Scientist: The target is a recombinase family protein from Nocardia: MSYAFTCIPLAYGYVRTDLVAPQRLAETVARLTAAAADHGHELATVFYEDSPQSAALPEAFAELTIECRRSGAHTVFTLPGHLGGMAIPRICLLDFLAARGNAHVWELSS

The starting design is a 72-residue minibinder: SKSPKEKKKIIKELREELNSPEGTNFSPSAKKKLIRILEKIFEDEDFDFEGLGLTKEEIAFLDFVRDFYVKQ

Co-folded model of the target and the binder:
Amino acid sequence: MSYAFTCIPLAYGYVRTDLVAPQRLAETVARLTAAAADHGHELATVFYEDSPQSAALPEAFAELTIECRRSGAHTVFTLPGHLGGMAIPRICLLDFLAARGNAHVWELSS
Amino acid sequence: SKSPKEKKKIIKELREELNSPEGTNFSPSAKKKLIRILEKIFEDEDFDFEGLGLTKEEIAFLDFVRDFYVKQ
């Protein structure tokens, strides 16, 4: 069967690796994948933020934003708290993603 | 450049986010200082804050806000 006849909208995930125990990372990604599927999206990849204490825009978040703009994906799945507690406030990250990535965030329930 | 009404809304949202328990990793004293500087930046986009003894993290936040919200 050729998938060329059905186009499922792509989405991305964003995970702060400092907020997830290593043994639970696979489960976390599975939760994001399921949430994306429940919203009619294929979770194409997950961007992992390894260095959240950057004095600048978090590196993985910046790459995520570029990829959203490039691919046309408009939904990012993440977990509660993963956009908080960094130098750039959560609301600023959301605004940046909207303006530069044309995308918005869906935070899973805890 | 943004209108005075738009700037007022953005400052309000930033103040609320900075004061939120889930906000940033800044200390309460740093947050109070940053809010005052933000108000100056929104009134004068060329306000020079780099000579104020700010941390690298504080400068990065203020530069982001100026570049993204005020000058764009």

How does it sit?

Colleague: All structures and binding effects here are predictions, as none of these binders was made or assayed. The binder's helix 3 lies against a target helix and nearby loops, while helix 1 and the following loop meet the target's stretch from Gly85 to Ile91.

Scientist: What does the binder mutation p.Phe26Val do?

Colleague: Phe26, in the loop, only grazes target Ala87. The mutation is predicted to be tolerated, with no real change, so the start remains the baseline. Valine makes no lasting contact, and there was probably little to lose.

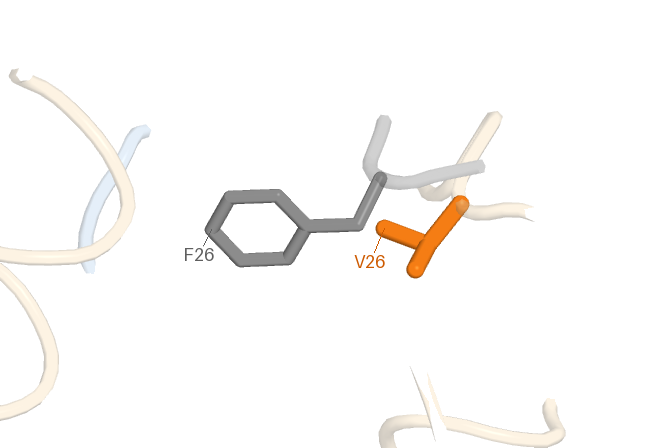
Close-up of p.Phe26Val, old side chain gray and new orange, with no target residue (otherwise blue) near enough to draw. Dashes in these pictures mark polar contacts in a single prediction; some don't hold up in repeat predictions, and the text doesn't count them.

Scientist: And p.Tyr69Phe?

Colleague: Tyr69, in helix 3, rests against target Cys92 and Asp95 and hydrogen-bonds to the latter. This is predicted to be damaging. Phenylalanine keeps the packing but lacks the hydroxyl, suggesting that the hydrogen bond matters.

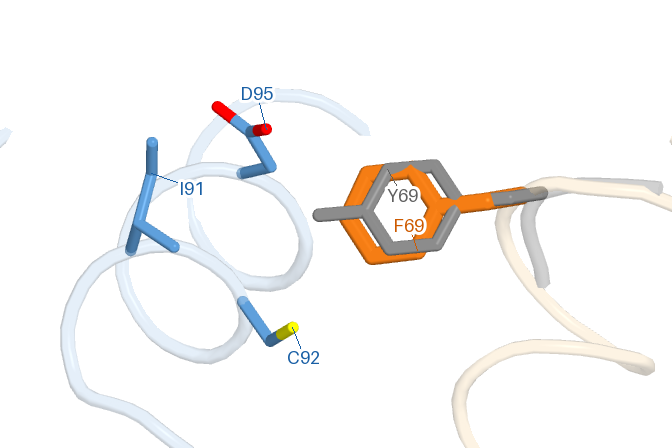
Mutation p.Tyr69Phe with target Ile91, Cys92 and Asp95.

Scientist: What about its neighbor, with p.Phe68His?

Colleague: Phe68 covers target Asp95, Phe96 and Ala99. Histidine is predicted to be damaging. The mutant cannot be placed reliably, but a smaller, polar ring plausibly suits this largely nonpolar patch less well.

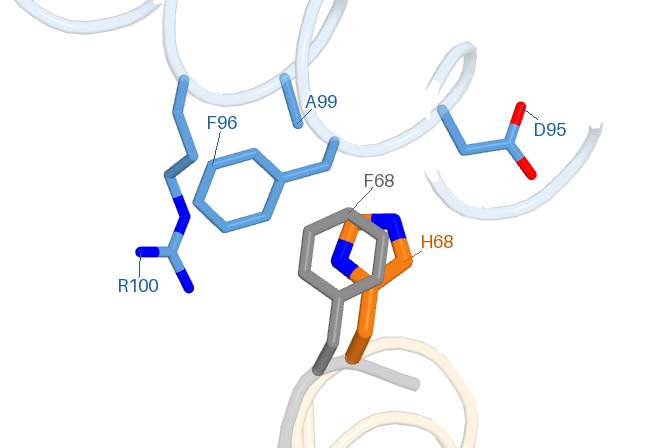
Mutation p.Phe68His with target Asp95, Phe96, Ala99 and Arg100.

Scientist: How does p.Glu13Arg fare?

Colleague: Glu13, in helix 1, touches target Ile91 and lies near target Asp95. The swap is predicted to be advantageous and becomes the baseline. Arginine still touches Ile91 and forms a salt bridge with Asp95, probably turning repulsion into attraction.

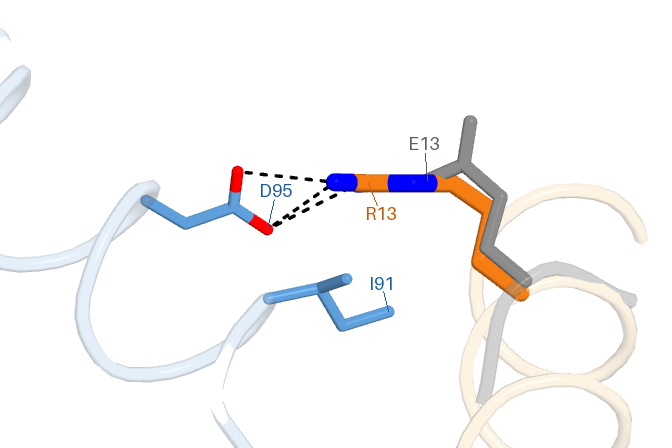
Mutation p.Glu13Arg with target Ile91 and Asp95.

Scientist: On that baseline, what does p.Tyr69His do?

Colleague: It replaces the ring lying on target Cys92 and bonding to Asp95, and is predicted to be severely damaging. No dependable pose emerges. Histidine can form hydrogen bonds, but may be too short to make this one.

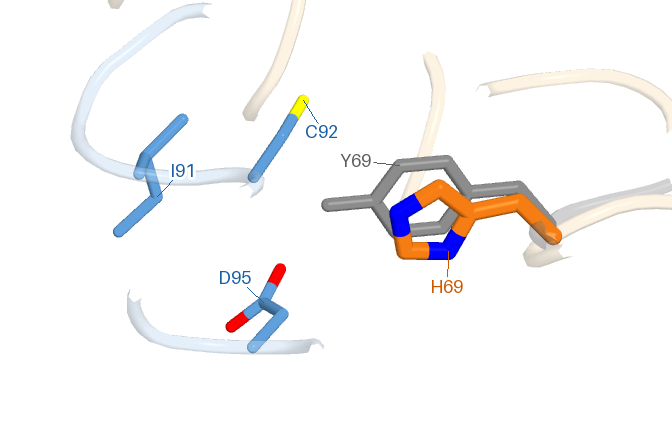
Mutation p.Tyr69His with target Ile91, Cys92 and Asp95.

Scientist: And p.Glu17Asp?

Colleague: From helix 1, Glu17 contacts target Pro89 and Ile91 and hydrogen-bonds to the backbone of target Arg90. Shortening it is predicted to be damaging. Only the Ile91 contact survives. Since the charge is unchanged, reach seems to be what counts.

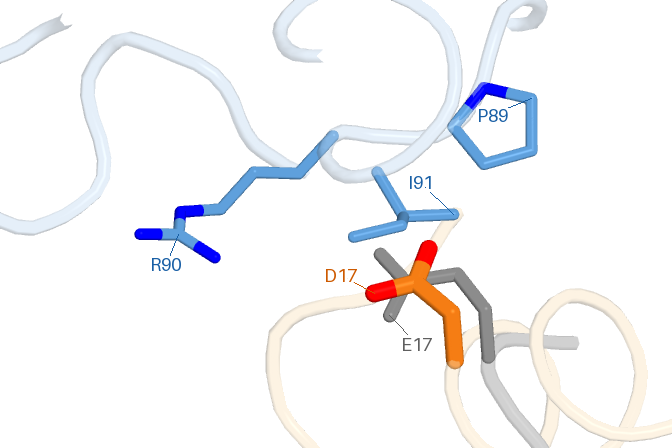
Mutation p.Glu17Asp with target Pro89, Arg90 and Ile91.

Scientist: What happens to p.Tyr69Phe now that the binder carries Arg13?

Colleague: The baseline's tyrosine still meets target Cys92 and bonds to Asp95. Here the mutation is predicted to be highly damaging, and the pose is uncertain. That again implicates the hydroxyl, though the contacts don't explain the larger penalty.

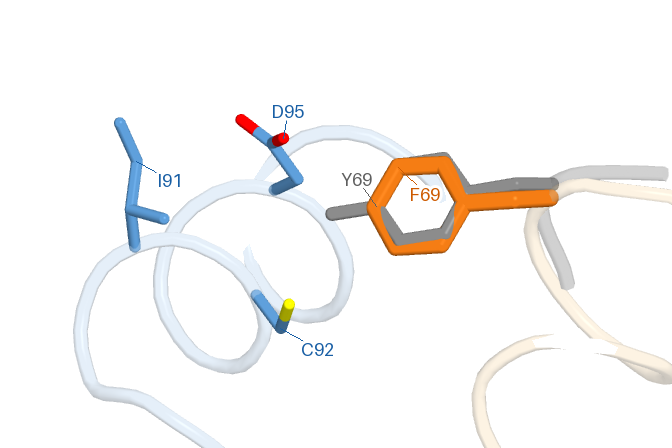
Mutation p.Tyr69Phe in the Arg13 binder, with target Ile91, Cys92 and Asp95.

Scientist: What about p.Phe64Tyr?

Colleague: Phe64, in helix 3, nestles among target Ile88, Cys92 and Phe96. Tyrosine is predicted to be very damaging. With no trustworthy placement, one can only infer that its hydroxyl is costly to bury in these tight, nonpolar surroundings.

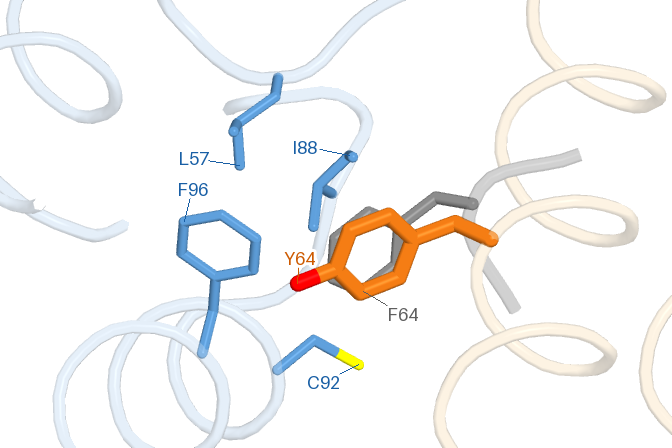
Mutation p.Phe64Tyr with target Leu57, Ile88, Cys92 and Phe96.

Scientist: And p.Tyr69Leu?

Colleague: This puts an aliphatic side chain where tyrosine meets target Cys92 and Asp95. It is predicted to be strongly damaging, leaving the binding mode unresolved. Leucine offers neither ring nor hydroxyl, so hydrophobicity alone appears insufficient.

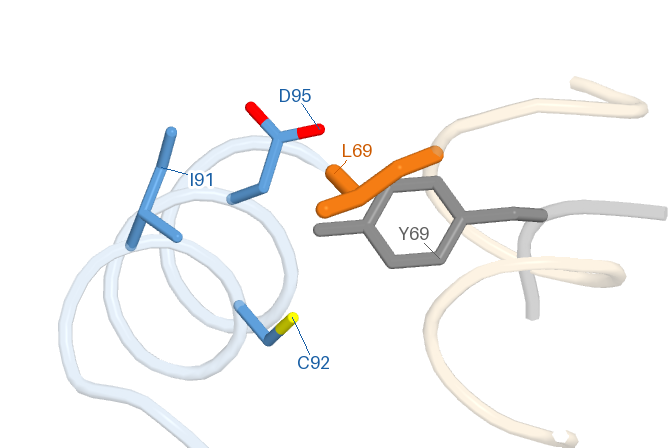
Mutation p.Tyr69Leu with target Ile91, Cys92 and Asp95.

Scientist: How does p.Phe61Glu compare with the baseline?

Colleague: Phe61, in helix 3, lies against target Pro89. Glutamate there is predicted to be severely damaging. The mutant has no convincing pose, probably because a charged group is a poor substitute for an aromatic face against proline.

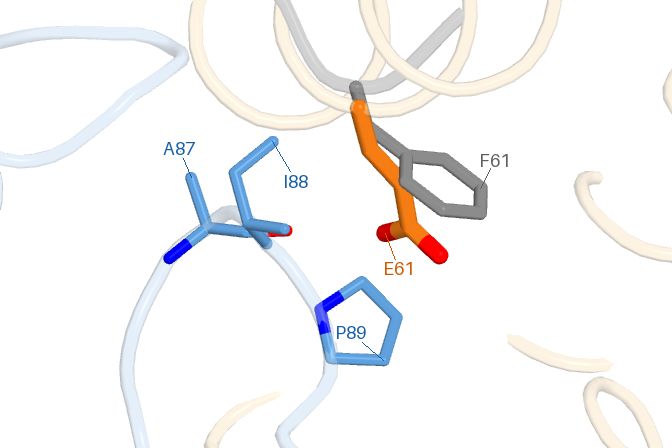
Mutation p.Phe61Glu with target Ala87, Ile88 and Pro89.

Scientist: What does p.Arg13Ile do?

Colleague: Arg13 touches target Ile91 and pairs with target Asp95. The change is predicted to be damaging, so arginine stays. Isoleucine keeps the Ile91 contact but loses the salt bridge, the likely cause. Binder Asn25 also loses a hydrogen bond to the backbone of target Gly85.

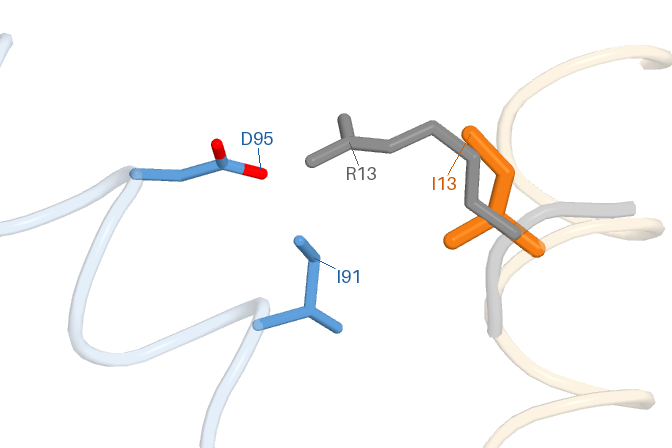
Mutation p.Arg13Ile with target Ile91 and Asp95.

Scientist: And p.Asn25Pro, in the loop?

Colleague: Asn25 leans on target Gly85 and makes that hydrogen bond. Proline is predicted to be advantageous and joins Arg13 in the baseline. It sits against target Met86 and Ala87 instead. This packing, perhaps with a stiffer loop, seems to outweigh the lost bond.

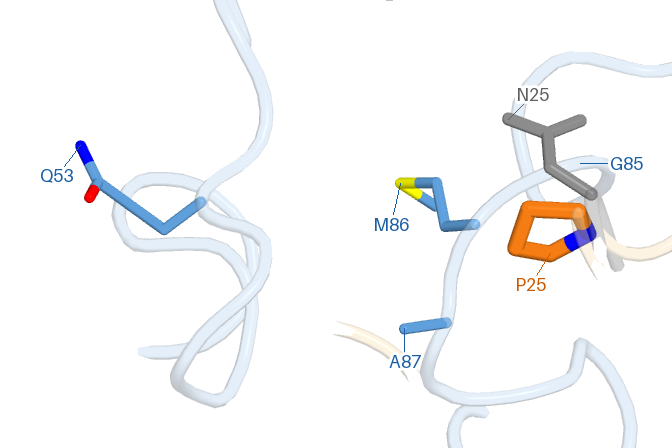
Mutation p.Asn25Pro with target Gln53, Gly85, Met86 and Ala87.

Scientist: What about p.Phe26Tyr beside it?

Colleague: In this baseline, Phe26 rests on target Ala87. The mutation is predicted to be tolerated, with no clear gain, and is not kept. Tyrosine retains the contact and adds a hydrogen bond to Ala87's backbone, which may merely replace bonds to water.

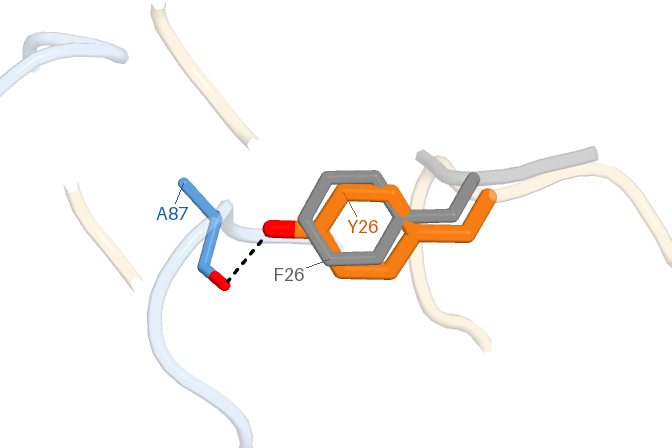
Mutation p.Phe26Tyr with target Ala87.

Scientist: How does the p.Phe61Ile mutant do?

Colleague: Trading the ring on target Pro89 for a branched side chain is predicted to be highly damaging. Isoleucine still touches Pro89, but binder Glu17 loses its hydrogen bonds to the backbone of target Arg90 and Ile91. The ring may help hold that segment in register.

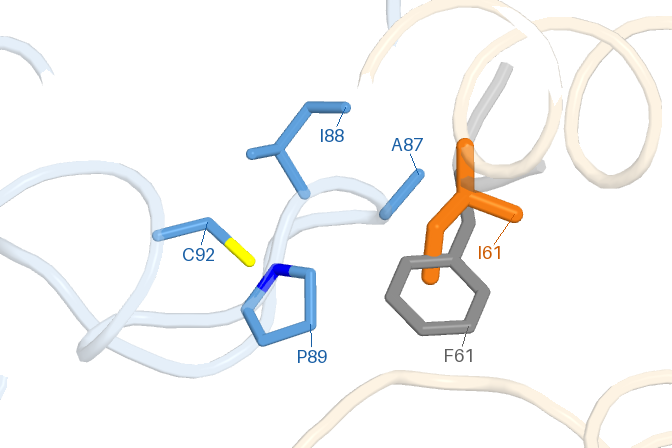
Mutation p.Phe61Ile with target Ala87, Ile88, Pro89 and Cys92.

Scientist: And p.Phe61Trp?

Colleague: This enlarges the ring facing target Pro89, and it too is predicted to be very damaging. The contact persists, but binder Glu17 loses its bond to the backbone of target Ile91. Extra bulk probably shifts the fit.

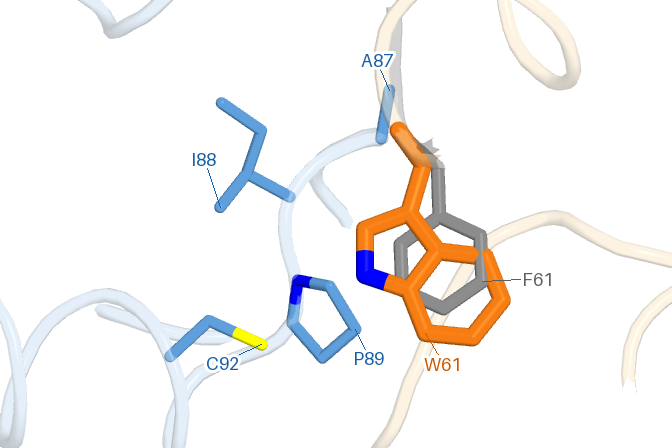
Mutation p.Phe61Trp with target Ala87, Ile88, Pro89 and Cys92.

Scientist: What does p.Gly23Pro do?

Colleague: Gly23, in the loop, shares a backbone-to-backbone hydrogen bond with target Gly85. The mutation is predicted to be advantageous and enters the baseline. The same bond remains, so contacts don't explain the gain. Proline may restrict the loop to a shape suited to binding.

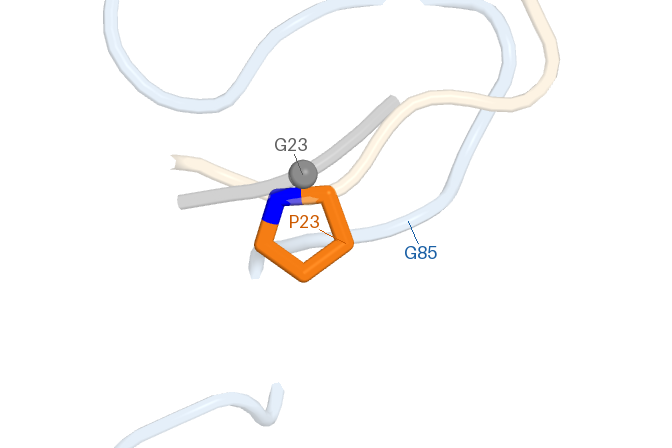
Mutation p.Gly23Pro with target Gly85.

Scientist: And p.Tyr69Trp?

Colleague: Tyr69 still lies on target Cys92 and Asp95, bonding to the aspartate. Tryptophan is predicted to be severely damaging. It touches both residues without that bond. Binder Glu17 also loses its bond to target Ile91, and binder Ala60 leaves target Ala55, suggesting that the larger ring displaces the binder.

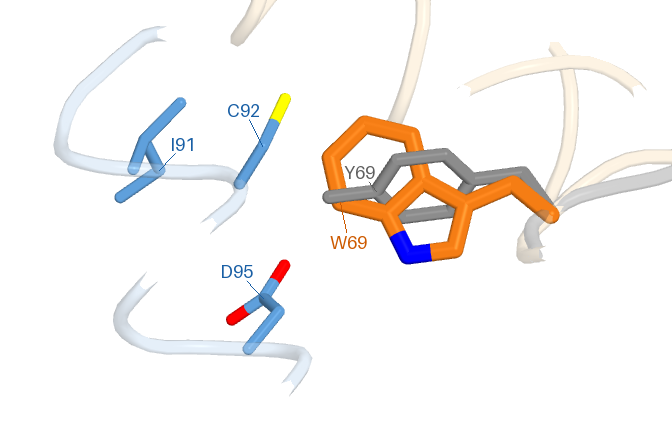
Mutation p.Tyr69Trp with target Ile91, Cys92 and Asp95.

Scientist: Which design comes out best overall?

Colleague: The one combining p.Glu13Arg, p.Gly23Pro and p.Asn25Pro. It is predicted to be far better than the start, with a confidently modelled interface. Its sequence is: SKSPKEKKKIIKRLREELNSPEPTPFSPSAKKKLIRILEKIFEDEDFDFEGLGLTKEEIAFLDFVRDFYVKQ

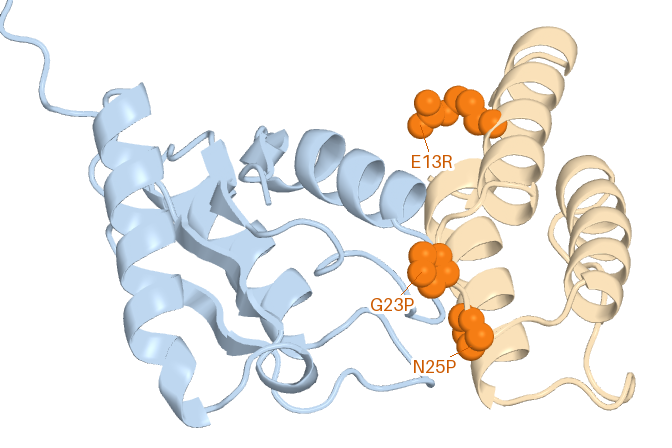
The final complex, target pale blue and binder pale orange, with side chains that differ from the start as orange spheres.

Scientist: So what does this target want from a binder?

Colleague: The predictions favor a closely fitted aromatic face on helix 3: Phe61 on target Pro89, Phe64 among target Leu57, Ile88, Cys92 and Phe96, Phe68 across the target helix around Phe96, and Tyr69 with its hydroxyl on target Asp95. On helix 1, they favor a positive Arg13 near that same aspartate, and Glu17, long enough to reach the target backbone at Arg90 and Ile91. In the binder's loop they favor prolines at 23 and 25, while position 26 accepts phenylalanine, valine or tyrosine.

They argue against a negative charge at binder position 13, a shorter acid at 17, more polar rings at 64 or 68, and replacing Phe61 or Tyr69, even with other aromatics.